The target is a RiboL-PSP-HEPN domain-containing protein from Alphaproteobacteria.

Target sequence: MDDIDDPFIRYRYLGFIAVAAVTAYELAIKDVMQRFADEKHKALGELTRAKFSRLNGRISLNDLKRGQIVCFGRKYLVKFDKKLLEAETIARTAREPSIASSYGNLVSWRHKFVHEGEPPTNATYPELRSAYTQGKEVIRCMDMALRR

Starting binder sequence: RVRFLSPDQVADVKAVIARLFRRHVRDDNDGDDDGADGEAVDRKLDKFLRRILRFLFEDDEDDARRQ

This is the structural model for those sequences.
Amino acid sequence: MDDIDDPFIRYRYLGFIAVAAVTAYELAIKDVMQRFADEKHKALGELTRAKFSRLNGRISLNDLKRGQIVCFGRKYLVKFDKKLLEAETIARTAREPSIASSYGNLVSWRHKFVHEGEPPTNATYPELRSAYTQGKEVIRCMDMALRR
Amino acid sequence: RVRFLSPDQVADVKAVIARLFRRHVRDDNDGDDDGADGEAVDRKLDKFLRRILRFLFEDDEDDARRQ
Repeated sequence: MDDIDDPFIRYRYLGFIAVAAVTAYELAIKDVMQRFADEKHKALGELTRAKFSRLNGRISLNDLKRGQIVCFGRKYLVKFDKKLLEAETIARTAREPSIASSYGNLVSWRHKFVHEGEPPTNATYPELRSAYTQGKEVIRCMDMALRR
Repeated sequence: RVRFLSPDQVADVKAVIARLFRRHVRDDNDGDDDGADGEAVDRKLDKFLRRILRFLFEDDEDDARRQ
């Protein structure tokens, strides 16, 4: 018997997908920061682990830029903005969804489900998958920016 | 091109989902009701977790994006 046939699970399925996706993003974001910090200096690695141990879904683009990336230096924020703009241009030329909008939708869907108990409204599985796939590019841009 | 999650990170995702899932079960049973068997809930959750985690990695396989 498949758990998808359970009405409780079927109603909430897309909500839990959003939570899983954003949690995966949080873990990837922490990895990117930790790798960068450890490569710079052991003390920075320890500070990074302590400061960013729990993100709790606070990974909106604004959270990333002002709460995380800029903590390593303004030049990395400049690099991130440049990388994201380049990626958005490629996506637009390929007629793909906006990276920033996709990332924001996913984070918003998770936020509403976690805090309001409301699964994504008017969203479908393909829409969540598209948002997850496209939004990953934010993390790739962050990884590329946090390098020397 | 890089594997998105390590095995330890997969376990962390499972833990987050499990805590939220059990909270929703509890909320549907008015918070403190023992109406749901914990072992039956855990079995439903385990099967469900496998499907959610497959979603996270489905991008690496062409067959699934047409659903």

All structures here, and every gain, loss or tie in binding, are computed estimates, not measurements.

## Variant 1

Q: In the binder's second helix, Ile52 touches target Phe16 and Ile17, while Phe55 lies against target Ile17, Tyr125, Leu128, Arg129 and Tyr132. What does Ile52Tyr/Phe55Leu do?

A: It is predicted to bind far worse, so the starting design remains the baseline. No reliable bound structure emerges. Tyrosine may crowd position 52, or leucine may underfill the broad site around 55.

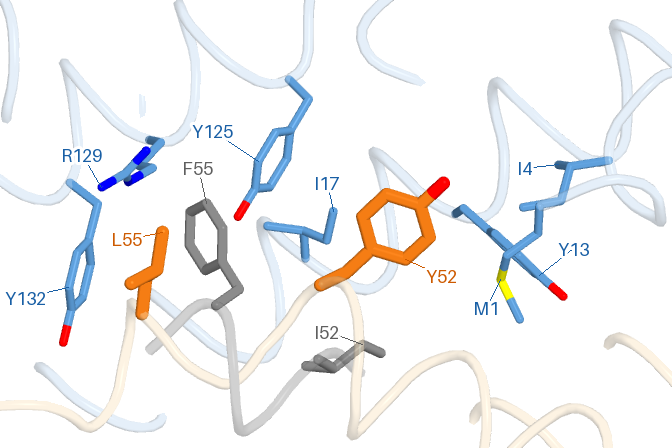
Phe55Leu and Ile52Tyr near target Tyr13, Ile17, Tyr125 and Tyr132, with old side chains gray, new ones orange and target residues blue. The close-ups each come from a single predicted structure, whose polar contacts are dashed; the text counts only contacts that most of the models share.

## Variant 2

Q: Binder Leu20, in the first helix, meets target Phe16, Val19 and Phe113. Phe48, in the second, meets target Ile9, Tyr13 and Phe16. How does Leu20Met/Phe48Glu fare?

A: The pair is predicted to impair binding severely and is dropped. The binder has no dependable placement. Methionine stays hydrophobic, so the likelier problem is glutamate's charge on a nonpolar patch.

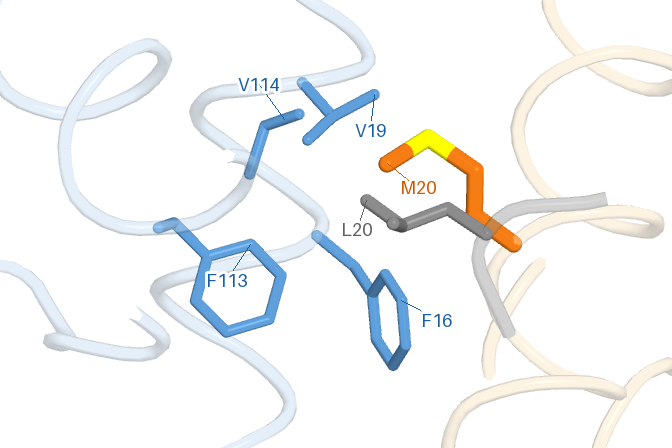
Leu20Met with target Phe16, Val19, Phe113 and Val114.

## Variant 3

Q: Binder Leu56 touches target Ala20, Ala21, Ala24 and Tyr132. Glu58 hydrogen-bonds to target Tyr125 and forms a salt bridge with target Arg129, while Arg65 has no lasting partner. What follows from Leu56Ile/Glu58Lys/Arg65Met?

A: This variant is predicted to bind much worse, and the baseline stays. Ile56 retains only target Ala20, neither Lys58 nor Met65 engages the target, and hydrogen bonds from binder His24 and Asp59 disappear. Both the altered branching and the charge reversal could contribute.

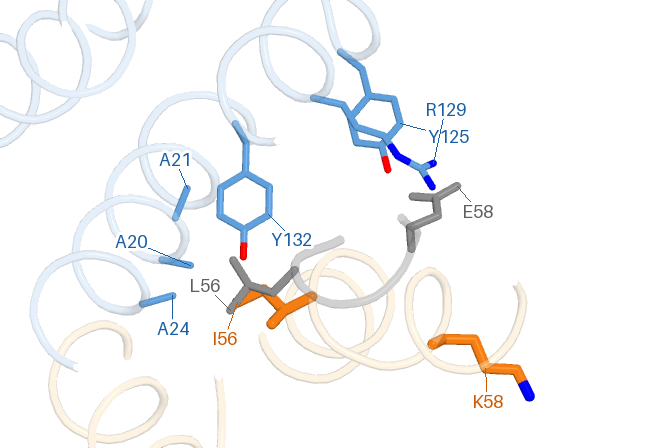
Leu56Ile and Glu58Lys with target Ala20, Ala21, Ala24, Tyr125, Arg129 and Tyr132.

## Variant 4

Q: Binder Val13, in the first helix, rests on target Ala20 and Thr23, and Arg51, in the second, on target Ile4. What is the effect of Val13Ile/Arg51Ser?

A: It is predicted to improve binding and becomes the baseline. Ile13 keeps both partners and adds target Ala24 and Leu27, while Ser51 hydrogen-bonds to target Tyr13. An extra carbon seems to fill spare hydrophobic space, and a short hydroxyl side chain suits the tyrosine, though their shares cannot be separated.

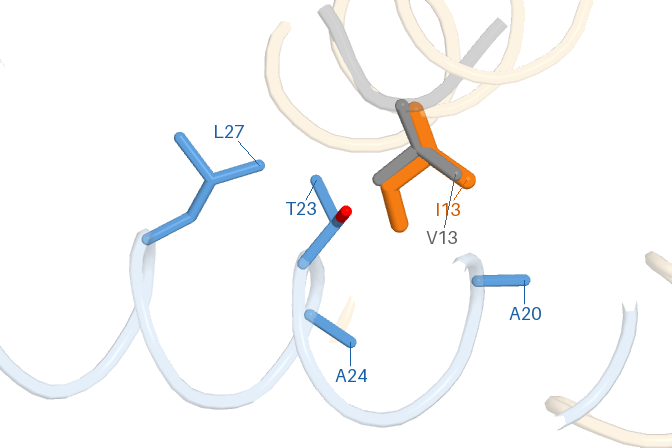
Val13Ile with target Ala20, Thr23, Ala24 and Leu27.

## Variant 5

Q: Binder Arg50 has no regular target contact, Ile52 touches target Phe16 and Ile17, and Asp60 pairs with target Lys136. How does Arg50Ala/Ile52Leu/Asp60Glu compare?

A: It is predicted to bind worse and is set aside. Ala50 remains uninvolved, Glu60 loses the salt bridge, and both Leu52 and binder Ile17 lose target Phe16. Even an isomer of isoleucine may disturb the fit around that ring.

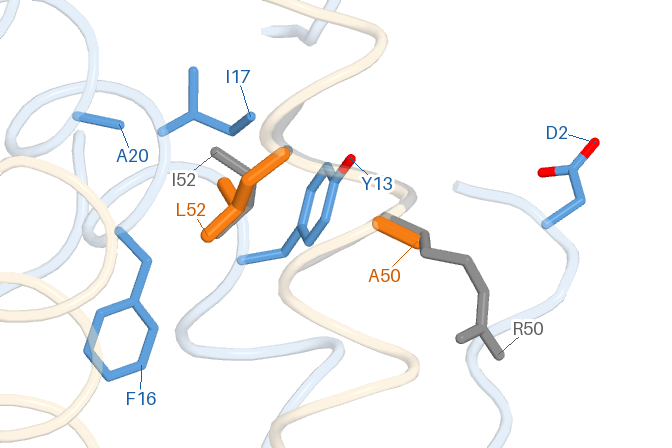
Ile52Leu and Arg50Ala near target Tyr13, Phe16, Ile17 and Ala20.

## Variant 6

Q: Binder Gln9 touches target Leu27 and hydrogen-bonds to target Asp31. Ile52 meets target Phe16 and Ile17, and Asp59 bonds to target Thr133 and Lys136. What happens with Gln9Phe/Ile52Leu/Asp59Arg?

A: These changes are predicted to impair binding greatly, and none is kept. The modelled complex is too uncertain to read. Phenylalanine cannot supply the hydrogen bond, and arginine would bring positive charge toward target Lys136, so there are several plausible causes.

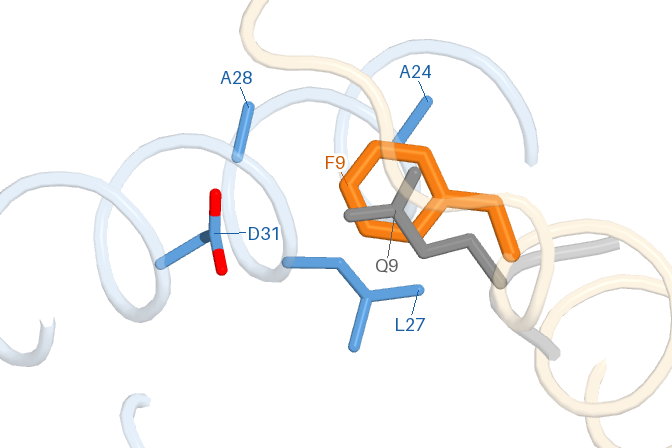
Gln9Phe with target Ala24, Leu27, Ala28 and Asp31.

## Variant 7

Q: Binder Gln9 meets target Leu27 and Asp31. His24 hydrogen-bonds to target Arg12 amid target Phe8, Phe16 and Phe113, and Phe55 spans the site from target Ile17 to Tyr132. What does Gln9Ile/His24Met/Phe55Trp do?

A: The variant is predicted to bind far worse and is discarded. It finds no convincing bound position. Two polar partners are removed, and tryptophan may be too bulky for the site at 55.

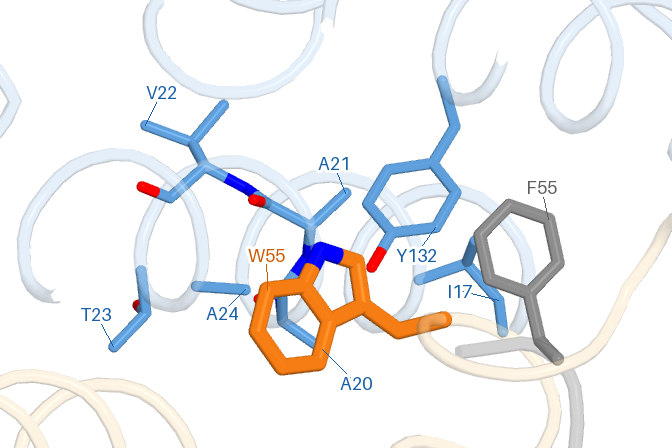
Phe55Trp, with the variant laid onto the earlier design's pose, near target Ile17, Ala20, Ala21 and Tyr132.

## Variant 8

Q: Binder Ile52 touches target Phe16 and Ile17, and Glu58 bonds to target Tyr125 and Arg129. How does Ile52Val/Glu58Arg fare?

A: It is predicted to impair binding sharply, leaving the baseline in place. Val52 and binder Ile17 both lose target Phe16, echoing variant 5. Arg58 sits close to target Arg129, so repulsion may add to the thinner hydrophobic contact.

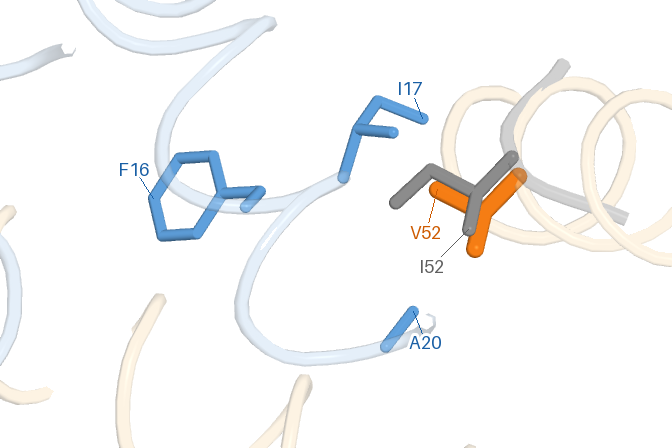
Ile52Val with target Phe16, Ile17 and Ala20.

## Variant 9

Q: In the binder's second helix, Lys44 forms a salt bridge with target Asp6, and Asp59 bonds to target Thr133 and Lys136. What comes of Lys44Leu/Asp59Glu?

A: The pair is predicted to bind better and is carried into the baseline. Leu44 lies against target Asp6 and Ile9, plausibly extending the hydrophobic interface, while Glu59 only grazes target Arg129. The binder's N-terminal loop also gains contacts, including a salt bridge from Arg3 to target Asp31, so the benefit may be partly indirect.

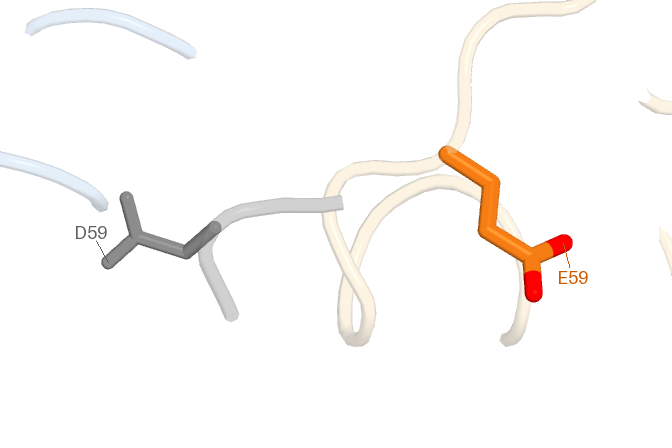
Asp59Glu, with the old binder laid onto the new pose and no target residue close enough to be drawn.

## Variant 10

Q: Binder His24 hydrogen-bonds to target Arg12 and touches target Phe16 and Phe113, while Ala40 makes no consistent contact. What is the effect of His24Gln/Ala40Arg?

A: It is predicted to bind much worse and is not retained. No trustworthy complex is obtained. Losing the histidine ring or adding a large charged residue to the second helix could matter, but the contacts cannot say which.

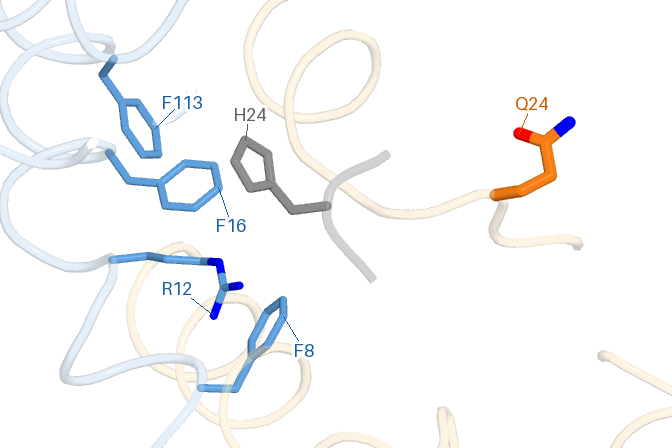
His24Gln, with the variant laid onto the earlier design's pose, beside target Phe8, Arg12, Phe16 and Phe113.

## Variant 11

Q: Binder Arg1 makes a backbone hydrogen bond to target Arg35, and Gln9 touches target Leu27. How does Arg1His/Gln9Arg compare?

A: The changes are predicted to impair binding, and the baseline holds. Arg9 gains a salt bridge to target Asp31, but binder Arg3 loses its own, His1 has no partner, and the loop's contacts shift toward target Ile139 and Arg140. The new bridge may merely replace an existing one.

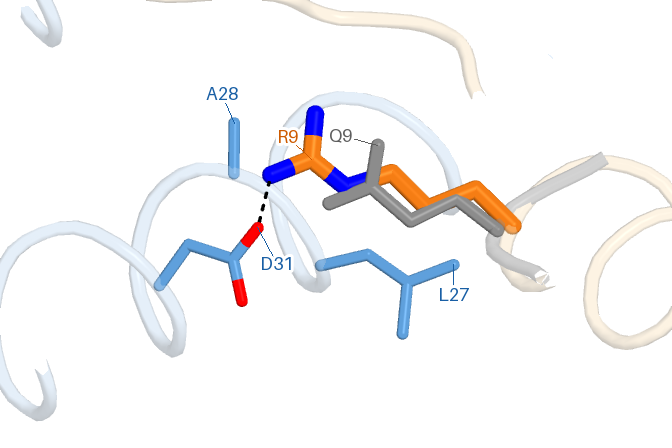
Gln9Arg with target Leu27, Ala28 and Asp31.

## Variant 12

Q: Binder Asp28 touches target Phe8 and pairs with target Arg12. Glu58 now touches target Tyr132 and pairs with target Lys136. What does Asp28Ala/Glu58Arg do?

A: Predicted binding is about the same, so the baseline is kept. Ala28 just brushes target Phe8, and Arg58 lies against target Arg129. Both salt bridges appear dispensable here, which hints that Ile52Val mattered in variant 8, although that baseline was different.

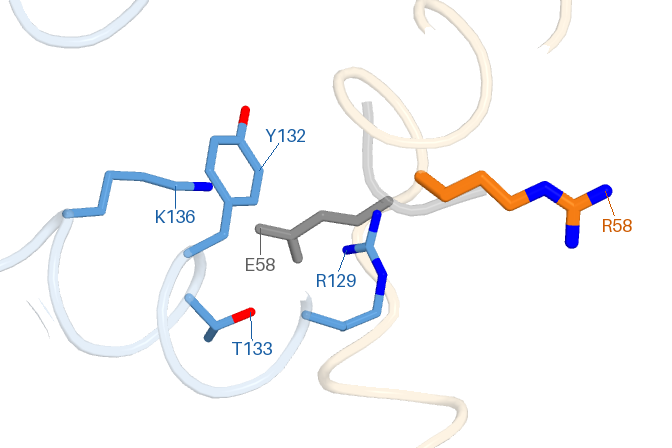
Glu58Arg with target Arg129, Tyr132, Thr133 and Lys136.

## Variant 13

Q: Binder Gln9 touches target Leu27, which Asp12 scarcely reaches, and Phe48 covers target Ile9, Tyr13 and Phe16. What follows from Gln9Asn/Asp12Lys/Phe48Leu?

A: This set is predicted to improve binding and becomes the baseline. Asn9 keeps target Leu27 and hydrogen-bonds to target Asp31, Lys12 settles against that leucine, and Leu48 retains all the old partners. A short amide and lysine's long carbon chain seem to suit this edge, while position 48 evidently needs no ring. No single change can take the credit.

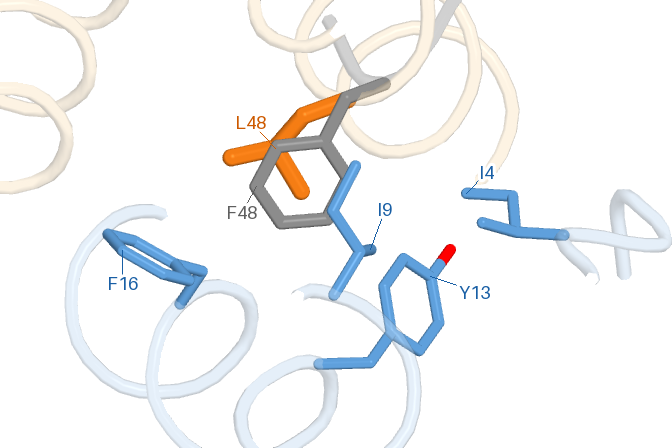
Phe48Leu with target Ile4, Ile9, Tyr13 and Phe16.

## Variant 14

Q: Binder Ile17 touches target Phe16, Val19 and Ala20, and His24 meets target Phe8, Arg12, Phe16 and Phe113. How does Ile17Val/His24Gln fare?

A: Binding is predicted to be essentially unchanged, and neither change is adopted. Val17 keeps only target Ala20, and Gln24 only target Phe113. The contacts do not explain why these losses cost so little. Glutamine's acceptability here casts some suspicion on Ala40Arg in variant 10.

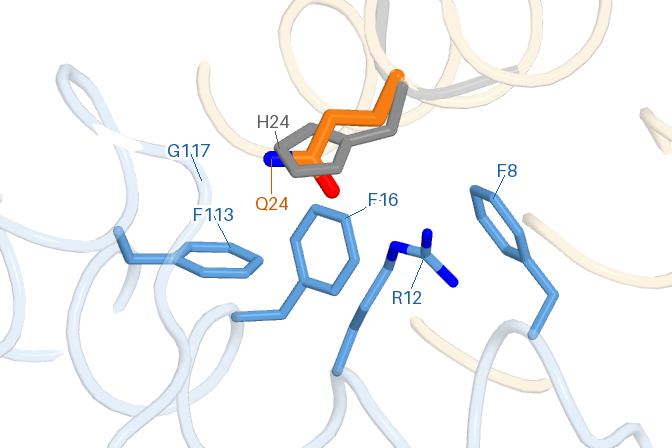
His24Gln with target Phe8, Arg12, Phe16, Phe113 and Gly117.

## Variant 15

Q: Binder Ile52 touches target Phe16, while Arg54 and Arg66 form salt bridges with target Asp2 and Glu96, respectively. What happens with Ile52Gln/Arg54Lys/Arg66Lys?

A: The variant is predicted to bind far worse and is dropped. Gln52 turns to target Ile4 and Tyr13, binder Ser51 loses that tyrosine, and neither lysine keeps its bridge. A polar amide probably suits the hydrophobic site poorly, and lysine may lack arginine's reach.

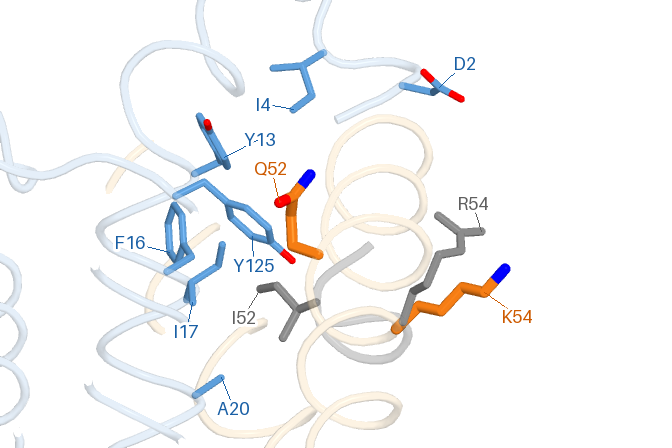
Ile52Gln and Arg54Lys near target Asp2, Ile4, Tyr13 and Phe16.

## Variant 16

Q: Phe4, in the binder's N-terminal loop, nestles among target Tyr25, Ala28, Lys136 and Ile139, and Ile52 touches target Phe16. What is the effect of Phe4Gln/Ile52Tyr?

A: It is predicted to impair binding heavily, so the baseline stands. As in variant 1, which also has Tyr52, the binder cannot be placed reliably. Crowding is again plausible, and glutamine may also remove the loop's hydrophobic anchor.

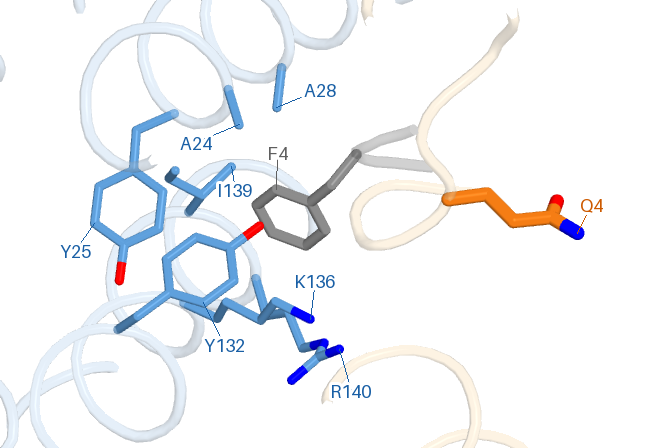
Phe4Gln, with the variant laid onto the earlier design's pose, near target Tyr25, Ala28, Lys136 and Ile139.

## Variant 17

Q: Binder Lys47 lightly contacts target Ile4, and Leu48 meets target Ile9, Tyr13 and Phe16. Glu59 now touches target Arg129 and Tyr132 and bonds to target Thr133 and Lys136. How does Lys47Tyr/Leu48Phe/Glu59Asp compare?

A: It is predicted to bind worse and is not kept. Tyr47 touches target Asp3, and Phe48 has the same partners as leucine. Asp59 keeps its bonds but loses target Arg129, as does binder Asp62. Glutamate's extra length may help organize this charged patch, though the other changes could be responsible.

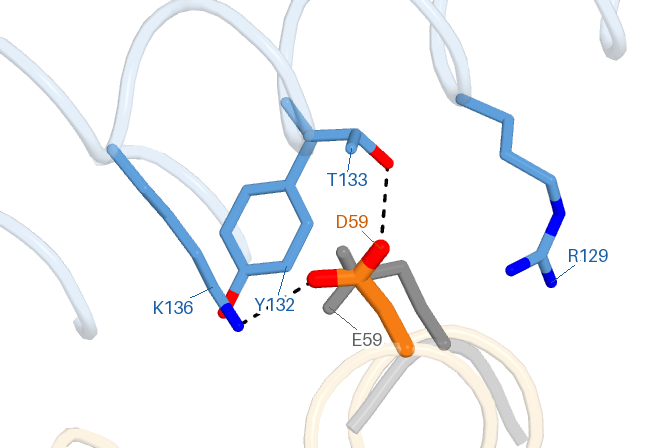
Glu59Asp with target Arg129, Tyr132, Thr133 and Lys136.

## Variant 18

Q: Binder Asn9 touches target Leu27 and hydrogen-bonds to target Asp31, while His24 bonds to target Arg12 among target Phe8, Phe16 and Phe113. What does Asn9Arg/His24Gln do?

A: The pair is predicted to impair binding, and the baseline remains. Arg9 bridges to target Asp31, and Gln24 keeps the hydrogen bond and target Phe113 but loses the other two rings. Binder Glu59 and Asp60 gain salt bridges, so contacts alone explain little. Variants 11 and 14 make Arg9 the likelier cause.

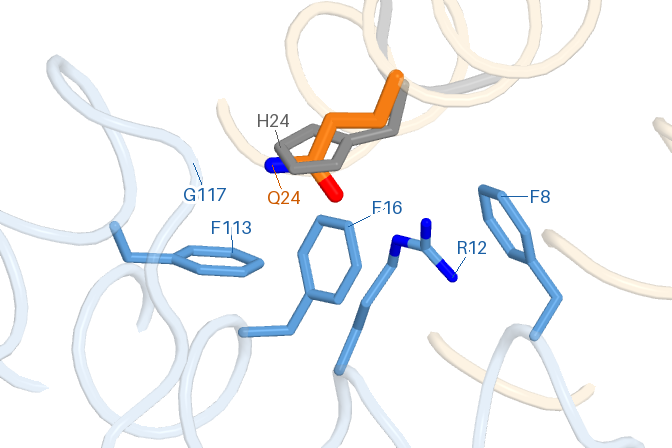
His24Gln beside target Phe8, Arg12, Phe16, Phe113 and Gly117.

## The final design

The best design is variant 13, which carries Gln9Asn/Asp12Lys/Val13Ile/Lys44Leu/Phe48Leu/Arg51Ser/Asp59Glu. It is predicted to bind far better than the starting design, with a confidently modelled interface.

Final binder sequence: RVRFLSPDNVAKIKAVIARLFRRHVRDDNDGDDDGADGEAVDRLLDKLLRSILRFLFEEDEDDARRQ

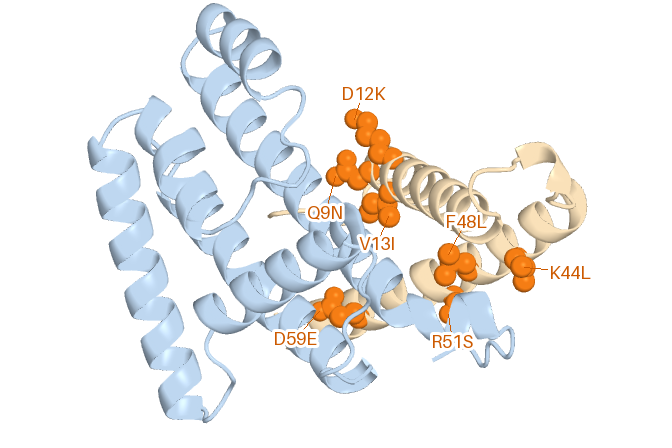
The whole final complex, with the target pale blue, the binder pale orange and side chains that differ from the start as orange spheres.

## What this target wants

The predictions favor a closely fitted hydrophobic center, though every variant combines changes, so preferences at single positions are inferences. Binder Ile17, Leu20, Phe21, Leu48 and Ile52 surround target Phe16. Binder Ile13 covers the patch around target Ala20, and Leu44 reaches target Ile9. The aromatic side chains of binder Phe4 and Phe55 occupy the sites near target Tyr25 and Tyr132, with binder Leu56 also against the latter.

At the edges, the predictions favor polar side chains of suitable length: binder Asn9 for target Asp31, Lys12 along target Leu27, Ser51 for target Tyr13, and Glu59 for target Thr133 and Lys136. Binder Asp62 and Asp63 complement the basic patch of target Arg129, Lys136 and Arg140, while binder Arg54 and Arg66 meet target acids. Binder positions 17, 24, 28 and 58 show some tolerance, depending on context.

The predictions argue most consistently against replacing binder Ile52, since every variant that does so is predicted to bind worse. They also discourage replacing Phe55, putting a charge at binder position 48 or a polar residue at 4, and using arginine or a hydrophobic residue at 9. An added salt bridge does not by itself mean better predicted binding.